# An antibody interface on a putative pre-16S rRNA nuclease

Our target is a putative pre-16S rRNA nuclease from Actinomycetes. The site spans several strands and their neighbouring loops and helices.

Here is the target: MILNNILSIDFGERYLGIAVRTEKTSIPIPINVVDSKNDEPISVVKKYVNEYQIQLIVIGYPIGLNNSKNRMTNLVDQFINELDTLNLEVHKIDERLSSKLFNNNKSDRIDDLSALEILESYLSQNE

And our starting antibody Fv: VH: QVQLVQSGAEVKKPGASVKVSCKAFGYTFTSHYIHWVRQAPGQGLEWVGWINPDTGATNYAQKFQGRVTMTRDTSISTAYMELSRLRSDDTAVYYCARKSGKQLSFGIWGQGTMVTVSS VL: DIQMTQSPSSVSASVGDRVTIACRASESIDKFLNWYQQRPGKAPQLLIYAADNLQSGVPSRFSGSGSGTDFTLTINSLQPEDFATYYCQQYISGSYTFGGGTKLEIK

Here is the predicted structure of the unmutated complex.
Amino acid sequence: MILNNILSIDFGERYLGIAVRTEKTSIPIPINVVDSKNDEPISVVKKYVNEYQIQLIVIGYPIGLNNSKNRMTNLVDQFINELDTLNLEVHKIDERLSSKLFNNNKSDRIDDLSALEILESYLSQNE
Amino acid sequence: QVQLVQSGAEVKKPGASVKVSCKAFGYTFTSHYIHWVRQAPGQGLEWVGWINPDTGATNYAQKFQGRVTMTRDTSISTAYMELSRLRSDDTAVYYCARKSGKQLSFGIWGQGTMVTVSS
Amino acid sequence: DIQMTQSPSSVSASVGDRVTIACRASESIDKFLNWYQQRPGKAPQLLIYAADNLQSGVPSRFSGSGSGTDFTLTINSLQPEDFATYYCQQYISGSYTFGGGTKLEIK
């Protein structure tokens, strides 16, 4: 069974988490947290797309409980427009839910582990 | 079930434009990219580009840059491909296609739209 | 762009024959190659994905092999419905290129 090469993103205003699952990794792994003060997030994503021969990008999509967009939703939409310049399909993963109900301290999470959760959600729905 | 239904055949003169439609049924239109592939009579398949129906973002094959425009109308689940400044070698069947499920392959195709360019 | 070269461009064969069709990429595409069958006047249909995986409903007389740059589609014991045109297609890293096709005709 061949595995498609997928990169996932947990977008944040300063920190961007990245995870991958590829044929070579066999399982999803967290690979980096990008600090936008030090590096351009799109440039780092492009580097990994080339390194891992990524065929598909998935990104967490923070939409409100009423399906309303907020400031973070708009920032993610802007980043998706940048991602589209990479000529890969970009798929949204809805982030509403249970981890917000049980863990209200997002600062305790490592962003590449959040990207891993997004990737695992995509895989459970699509593989 | 899941299907793509295209507009009817077109006959155009050189220098004109053509706009082909592709209406999606049986799935959430914005959840899958729409790809366009053409085939000249007696010739092979040629990828033209894709559109993301959710954002409207596009990616065109280099050969078609500057002549192709892909759009969509999400209210009627329809994608469009417009090819301008037509030449006789643009005569082809134009297909829309979607990737199927878990595979990154074109498993769902429209029926094709014949575009004939003749003087 | 990655060039995909198919050979032969056409082949004549009889029912019951074994046929092989080759596809070569100008650079490595790993196993990211699809095979499609197209009957006259119809849209292409997926036969094989990821070089060697049969699509659901495809007869076991079809098989694919290869990785990197060199790929093969094999049809064992040809049936009347197998006379069609076959296309390979690469899908590595967001680009898509089809081979020129191989027309399989009745001898």
């Amino acid at each position: 069974m061949i595995l498609n090469n997928i990169l996932s993103i947990d977008f944040g205003e300063r920190y961007l988490g990245i995870a991958v699952r590829t044929e070579k990794t066999s399982i999803p792994i967290p690979i980096n947290v990008v600090d936008s003060k030090n590096d351009e997030p799109i440039s780092v994503v492009k580097k990994y797309v080339n390194e891992y021969q990524i065929q598909l990008i998935v990104i967490g999509y923070p939409i409100g409980l009423n399906n309303s967009k907020n400031r973070m939703t708009n920032l993610v939409d802007q980043f998706i427009n940048e991602l589209d310049t990479l000529n890969l399909e970009v798929h949204k993963i809805d982030e509403r839910l249970s981890s917000k109900l049980f863990n209200n301290n997002k600062s305790d999470r490592i962003d590449d582990l959040s990207a891993l959760e997004i990737l695992e959600s995509y895989l459970s729905q699509n593989e | 079930q899941v299907q793509l239904v295209q507009s009817g055949a077109e006959v155009k003169k050189p220098g004109a434009s053509v706009k082909v439609s592709c209406k999606a049924f049986g799935y959430t239109f914005t959840s899958h990219y729409i790809h366009w592939v053409r085939q000249a009579p007696g010739q092979g398949l040629e990828w033209v580009g894709w559109i993301n129906p959710d954002t409207g973002a596009t990616n065109y094959a280099q050969k078609f840059q500057g002549r192709v425009t892909m759009t969509r109308d999400t209210s009627i689940s329809t994608a469009y491909m417009e090819l301008s400044r037509l030449r006789s070698d643009d005569t082809a069947v134009y297909y829309c296609a979607r990737k199927s499920g878990k595979q990154l392959s074109f498993g769902i195709w429209g029926q094709g739209t014949m575009v004939t360019v003749s003087s | 762009d990655i060039q995909m070269t198919q050979s032969p461009s056409s082949v004549s064969a009889s029912v019951g024959d074994r046929v092989t069709i080759a596809c070569r990429a100008s650079e490595s595409i790993d196993k990211f190659l699809n095979w499609y069958q197209q009957r006259p006047g119809k849209a292409p249909q997926l036969l094989i994905y990821a070089a060697d995986n049969l699509q659901s409903g495809v007869p076991s007389r079809f098989s694919g092999s290869g990785s990197g740059t060199d790929f093969t589609l094999t049809i064992n014991s040809l049936q009347p419905e197998d006379f069609a045109t076959y296309y390979c297609q690469q899908y590595i890293s967001g680009s898509y290129t089809f081979g020129g096709g191989t027309k399989l005709e009745i001898k």

Numbering runs sequentially along each chain. All structures and binding effects here are computed, not measured.

Initially, the heavy chain meets the target from Asp84 to Lys92, while the light chain reaches Gln53, Gln55 and the N-terminus. Each candidate modifies the best design so far, which we call the template.

## Around target Glu89 and Gln55

We begin with heavy-chain K99R, K102D and L104N in CDR-H3, plus light-chain I92A; predicted binding is diminished. Arg99 keeps the salt bridge to target Glu89, but Asp102 loses target Glu127, and Asn104 and Ala92 give up packing against target Asn4, Gln55 and Gln53. That thinner packing may be the cost.

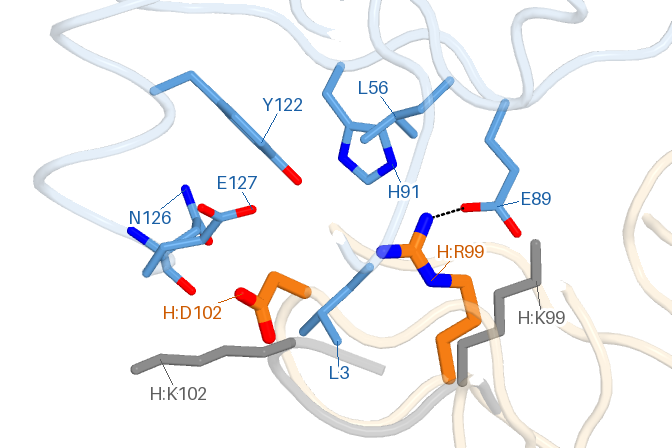
Heavy-chain K102D and K99R near target Glu89, Asn126 and Glu127, with old side chains gray, new ones orange and target residues blue. The close-ups each come from a single predicted structure, whose polar contacts are dashed; some don't hold up in repeat predictions, and the text doesn't count them.

So here's the deal with heavy-chain K99E plus light-chain I92R: predicted binding is far worse. No reliable pose emerges. Glutamate replaces the lysine that paired with target Glu89, so repulsion is a plausible cause, though we cannot separate the replacements.

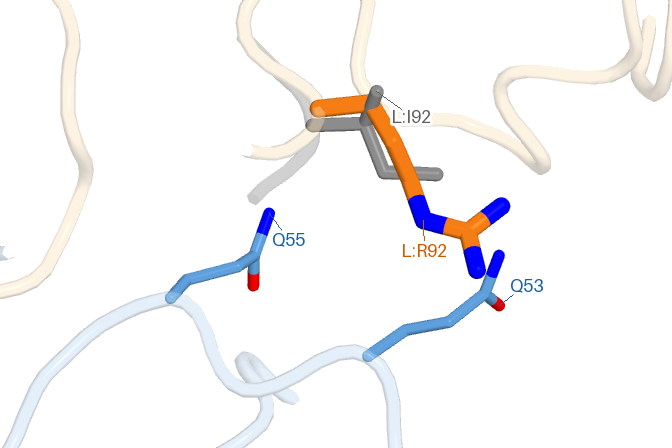
Light-chain I92R, laid onto the template's pose, beside target Gln53 and Gln55.

Against the target, heavy-chain Y33K with light-chain Y91R is predicted to perform far worse than the template. Again, the placement is uncertain. Tyr33 had rested against target Glu89 and hydrogen-bonded to the Val90 backbone, a double role lysine may struggle to fill. Tyr91 had bonded through its own backbone to target Gln55.

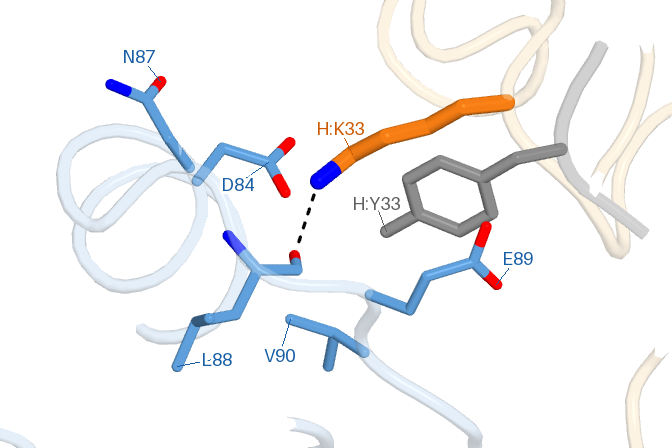
Heavy-chain Y33K near target Asp84, Glu89 and Val90.

## The heavy-chain loops and the target's Asp84 helix

Next come heavy-chain T55R, G101D, K102D and Q103S; predicted binding is enhanced. In CDR-H2, Thr55 only grazed the helix. The longer, positive Arg55 lies against target Ile80, hydrogen-bonds to Asn81 and forms a salt bridge with Asp84. The new CDR-H3 residues make little contact, suggesting arginine helps, although it is not tested alone. We carry all four forward.

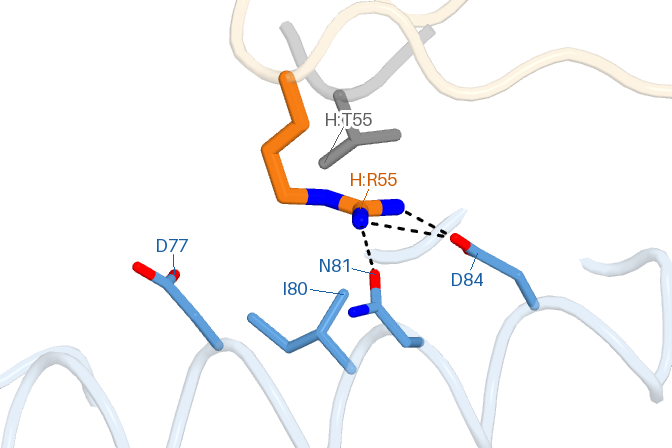
Heavy-chain T55R beside target Ile80, Asn81 and Asp84.

Here's the deal with heavy-chain R55Y, D101Q and S103T plus light-chain K31N: this candidate is expected to bind worse. Tyr55 hydrogen-bonds to target Asp77, and Gln101 to target Tyr122 and Asn126. But the salt bridges from Arg55 to target Asp84 and from Lys31 to target Glu23 disappear, perhaps outweighing those gains.

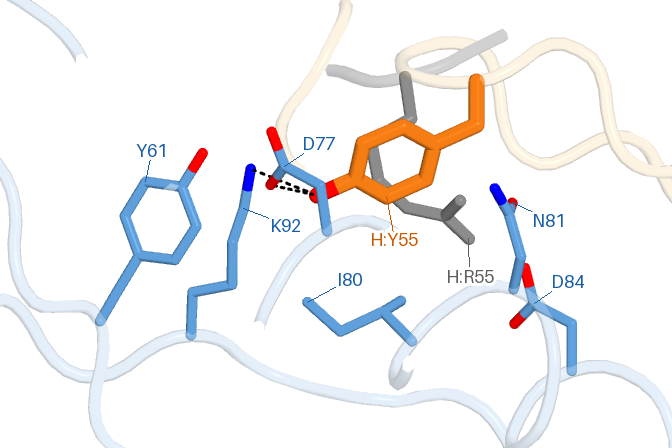
Heavy-chain R55Y near target Asp77, Ile80 and Asp84.

The candidate with heavy-chain Y33M, K99N and S103R plus light-chain F32Y is predicted to underperform the template. The pose shifts. Arg103 takes over the salt bridge to target Glu89, and Tyr32 bonds to target Asn5. However, Met33 lacks tyrosine's bond to target Val90, and heavy-chain His35 loses its bond to Glu89. Relocating the charge apparently cannot replace that network.

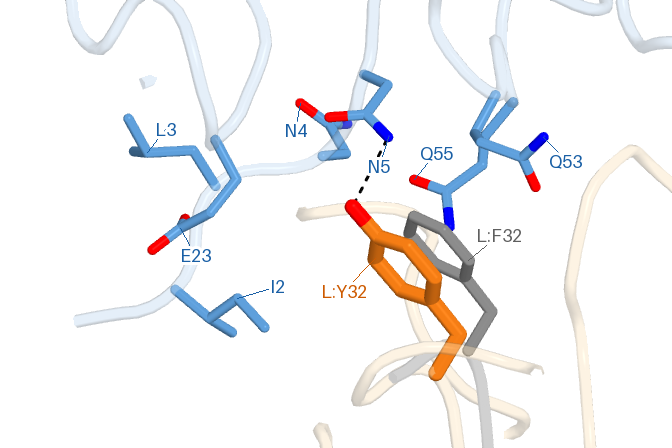
Light-chain F32Y beside target Asn5 and Gln55.

## Target Asn87 and the N-terminal side

Now take heavy-chain W50L and light-chain A50M; predicted binding is roughly preserved. Leu50 still sits against target Asn87, suggesting tryptophan's ring is dispensable, while Met50 merely brushes target Leu3. Heavy-chain Tyr33 gains contacts with target Asp84, possibly offsetting lost salt bridges to Asp84 and Glu89. The template stays.

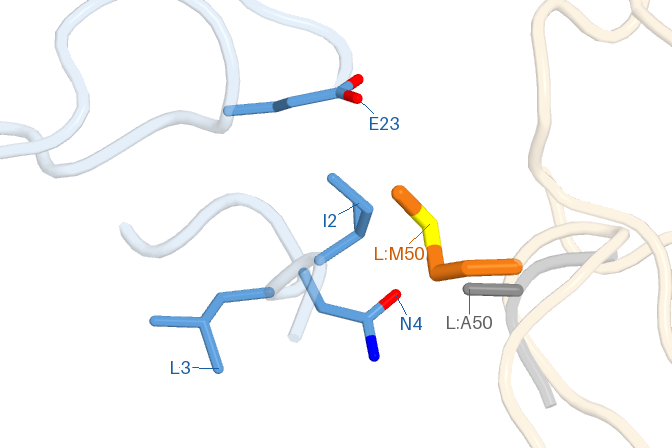
Light-chain A50M near target Leu3, Asn4 and Glu23.

Here's the story with heavy-chain L104M plus light-chain K31S: it is predicted to bind better. Met104 keeps leucine's contacts with target Asn4 and Leu56 and adds Gln55, perhaps because an unbranched, flexible side chain fits more easily. In CDR-L1, Ser31 trades the salt bridge with target Glu23 for packing against Ile2. Either could contribute, and both enter the template.

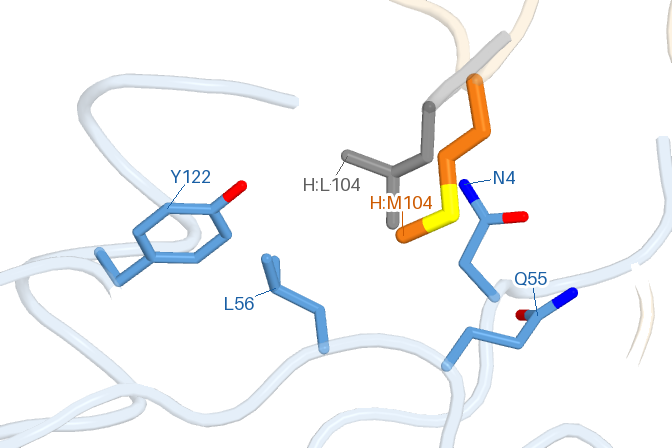
Heavy-chain L104M among target Asn4, Gln55 and Leu56.

Against the target, heavy-chain R55S with light-chain F32D, Y49L and Y96E performs far worse in the prediction. With no dependable pose, we reason from the template. Arg55 paired with target Asp84, while Phe32 and framework Tyr49 covered the target's N-terminal residues. All three side chains are gone, and Glu96 may put like charge beside target Glu89.

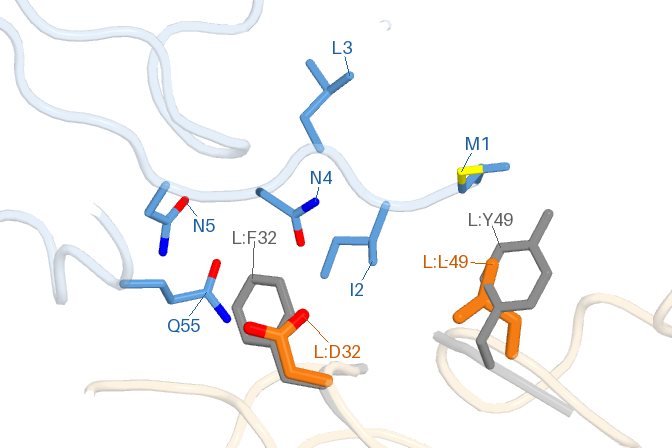
Light-chain F32D and Y49L, laid onto the template's pose, near target Met1, Ile2, Asn5 and Gln55.

Consider heavy-chain R55T and M104L with light-chain D30F and Y96V; computed binding is diminished. Leu104 keeps methionine's partners, Phe30 gains packing against target Gln53, and Val96 makes no lasting contact. Thr55 gives up the salt bridge to target Asp84 and packing against Ile80 and Lys92, making it the likeliest cause.

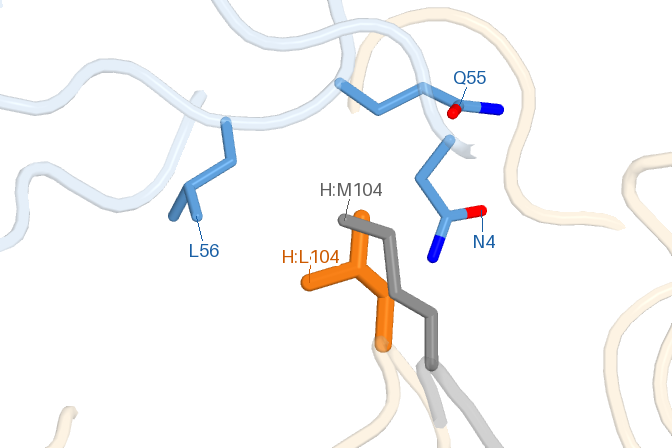
Heavy-chain M104L among target Asn4, Gln55 and Leu56.

## CDR-H3 and CDR-L3

So here's the deal with heavy-chain D102Q plus light-chain N53S, I92V and S93K: predicted binding is about the same. Ser53 loses contact with target Met1, while the other positions at most skim the target, before and after. They appear tolerant, and we keep the template.

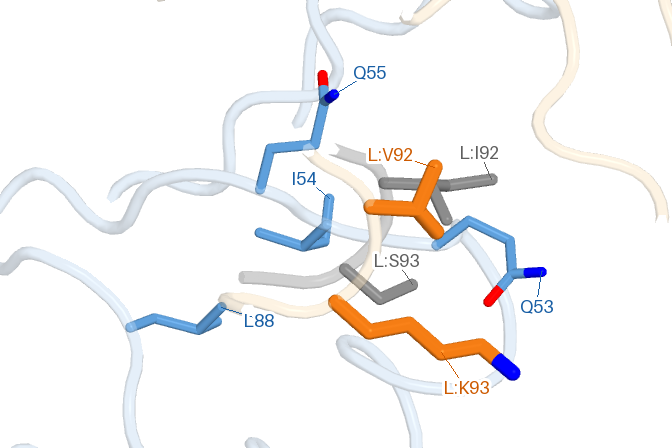
Light-chain S93K and I92V near target Gln53, Ile54, Gln55 and Leu88.

The candidate with heavy-chain K99R and S100R plus light-chain Y91S and I92L is predicted to outperform the template. Arg99, with its broad guanidinium group, keeps the salt bridge to target Glu89 and adds hydrogen bonds to His91 and Tyr122. Leu92 settles against target Gln53 and Gln55, Ser91 retains the backbone bond to Gln55, and Arg100 finds no steady partner. K99R lacked those extra bonds in our first candidate, so its value probably depends on its neighbours. All four go forward.

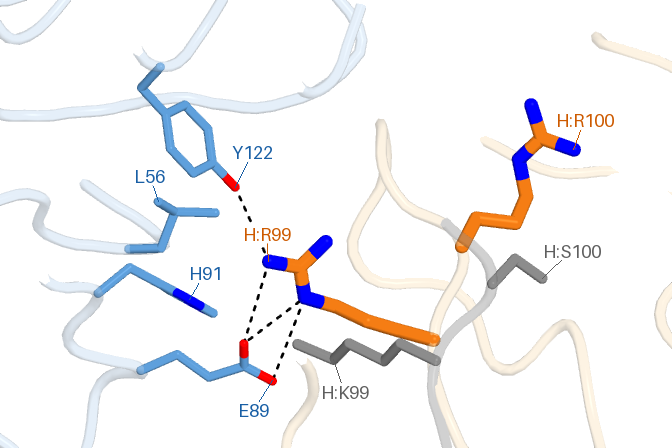
Heavy-chain K99R and S100R with target Glu89, His91 and Tyr122.

Now heavy-chain A57S, D101G and M104R join light-chain S91Y; modelled binding is diminished. Arg104 forms a salt bridge with target Glu89, Ser57 meets target Asp84, and Tyr91 bonds to the target's Leu3 backbone. Meanwhile, Gly101 loses packing against target Asn126, and heavy-chain Arg99 loses target His91. The arginines may compete for Glu89, but the contacts don't settle it.

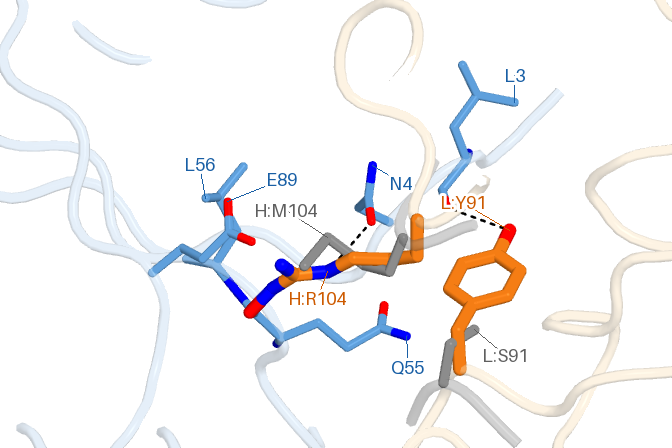
Heavy-chain M104R and light-chain S91Y near target Leu3, Gln55 and Glu89.

Here's the story with heavy-chain D101G and G107A plus light-chain S91Y and L92R: it is expected to bind about the same. Gly101, Tyr91 and Arg92 add backbone-mediated bonds to target Tyr122, Leu3 and Gln55, respectively, while Ala107 makes no lasting contact. Heavy-chain Met104 loses its packing against target Gln55, perhaps cancelling the gains. The template stays.

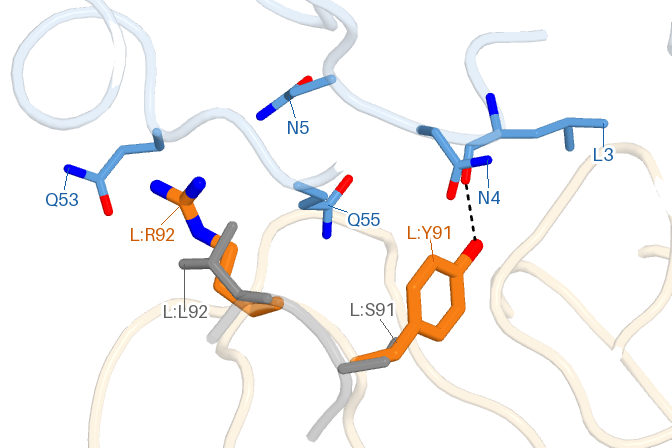
Light-chain L92R and S91Y near target Leu3, Gln53 and Gln55.

## The whole interface

Our best design is the twelfth candidate, predicted to bind far better than the start. It carries heavy-chain T55R, K99R, S100R, G101D, K102D, Q103S and L104M, with light-chain K31S, Y91S and I92L.

Here is its sequence: VH: QVQLVQSGAEVKKPGASVKVSCKAFGYTFTSHYIHWVRQAPGQGLEWVGWINPDRGATNYAQKFQGRVTMTRDTSISTAYMELSRLRSDDTAVYYCARRRDDSMSFGIWGQGTMVTVSS VL: DIQMTQSPSSVSASVGDRVTIACRASESIDSFLNWYQQRPGKAPQLLIYAADNLQSGVPSRFSGSGSGTDFTLTINSLQPEDFATYYCQQSLSGSYTFGGGTKLEIK

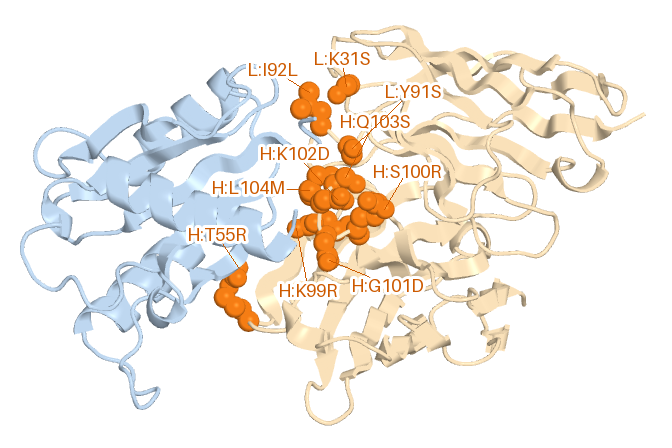
The final complex, with the target pale blue, the binder pale orange and changed side chains as orange spheres.

So what does this target want? Because replacements came in groups, these lessons are inferences. The predictions favor long, positive heavy-chain residues facing its acids: arginine at 55 for target Asp84, and arginine or lysine at 99 for target Glu89. Heavy-chain Tyr33, His35 and Asp54 support them, engaging target Val90, Glu89 and Lys92, respectively.

Around target Gln55 and the N-terminus, they favor uncharged packing: methionine at heavy-chain 104, phenylalanine at light-chain 32 and leucine at light-chain 92, though that last position tolerates alternatives. They disfavor acids near target Glu89, short residues at heavy-chain 55, polar replacements at heavy-chain 104, and losing the rings of heavy-chain Tyr33 or light-chain Phe32.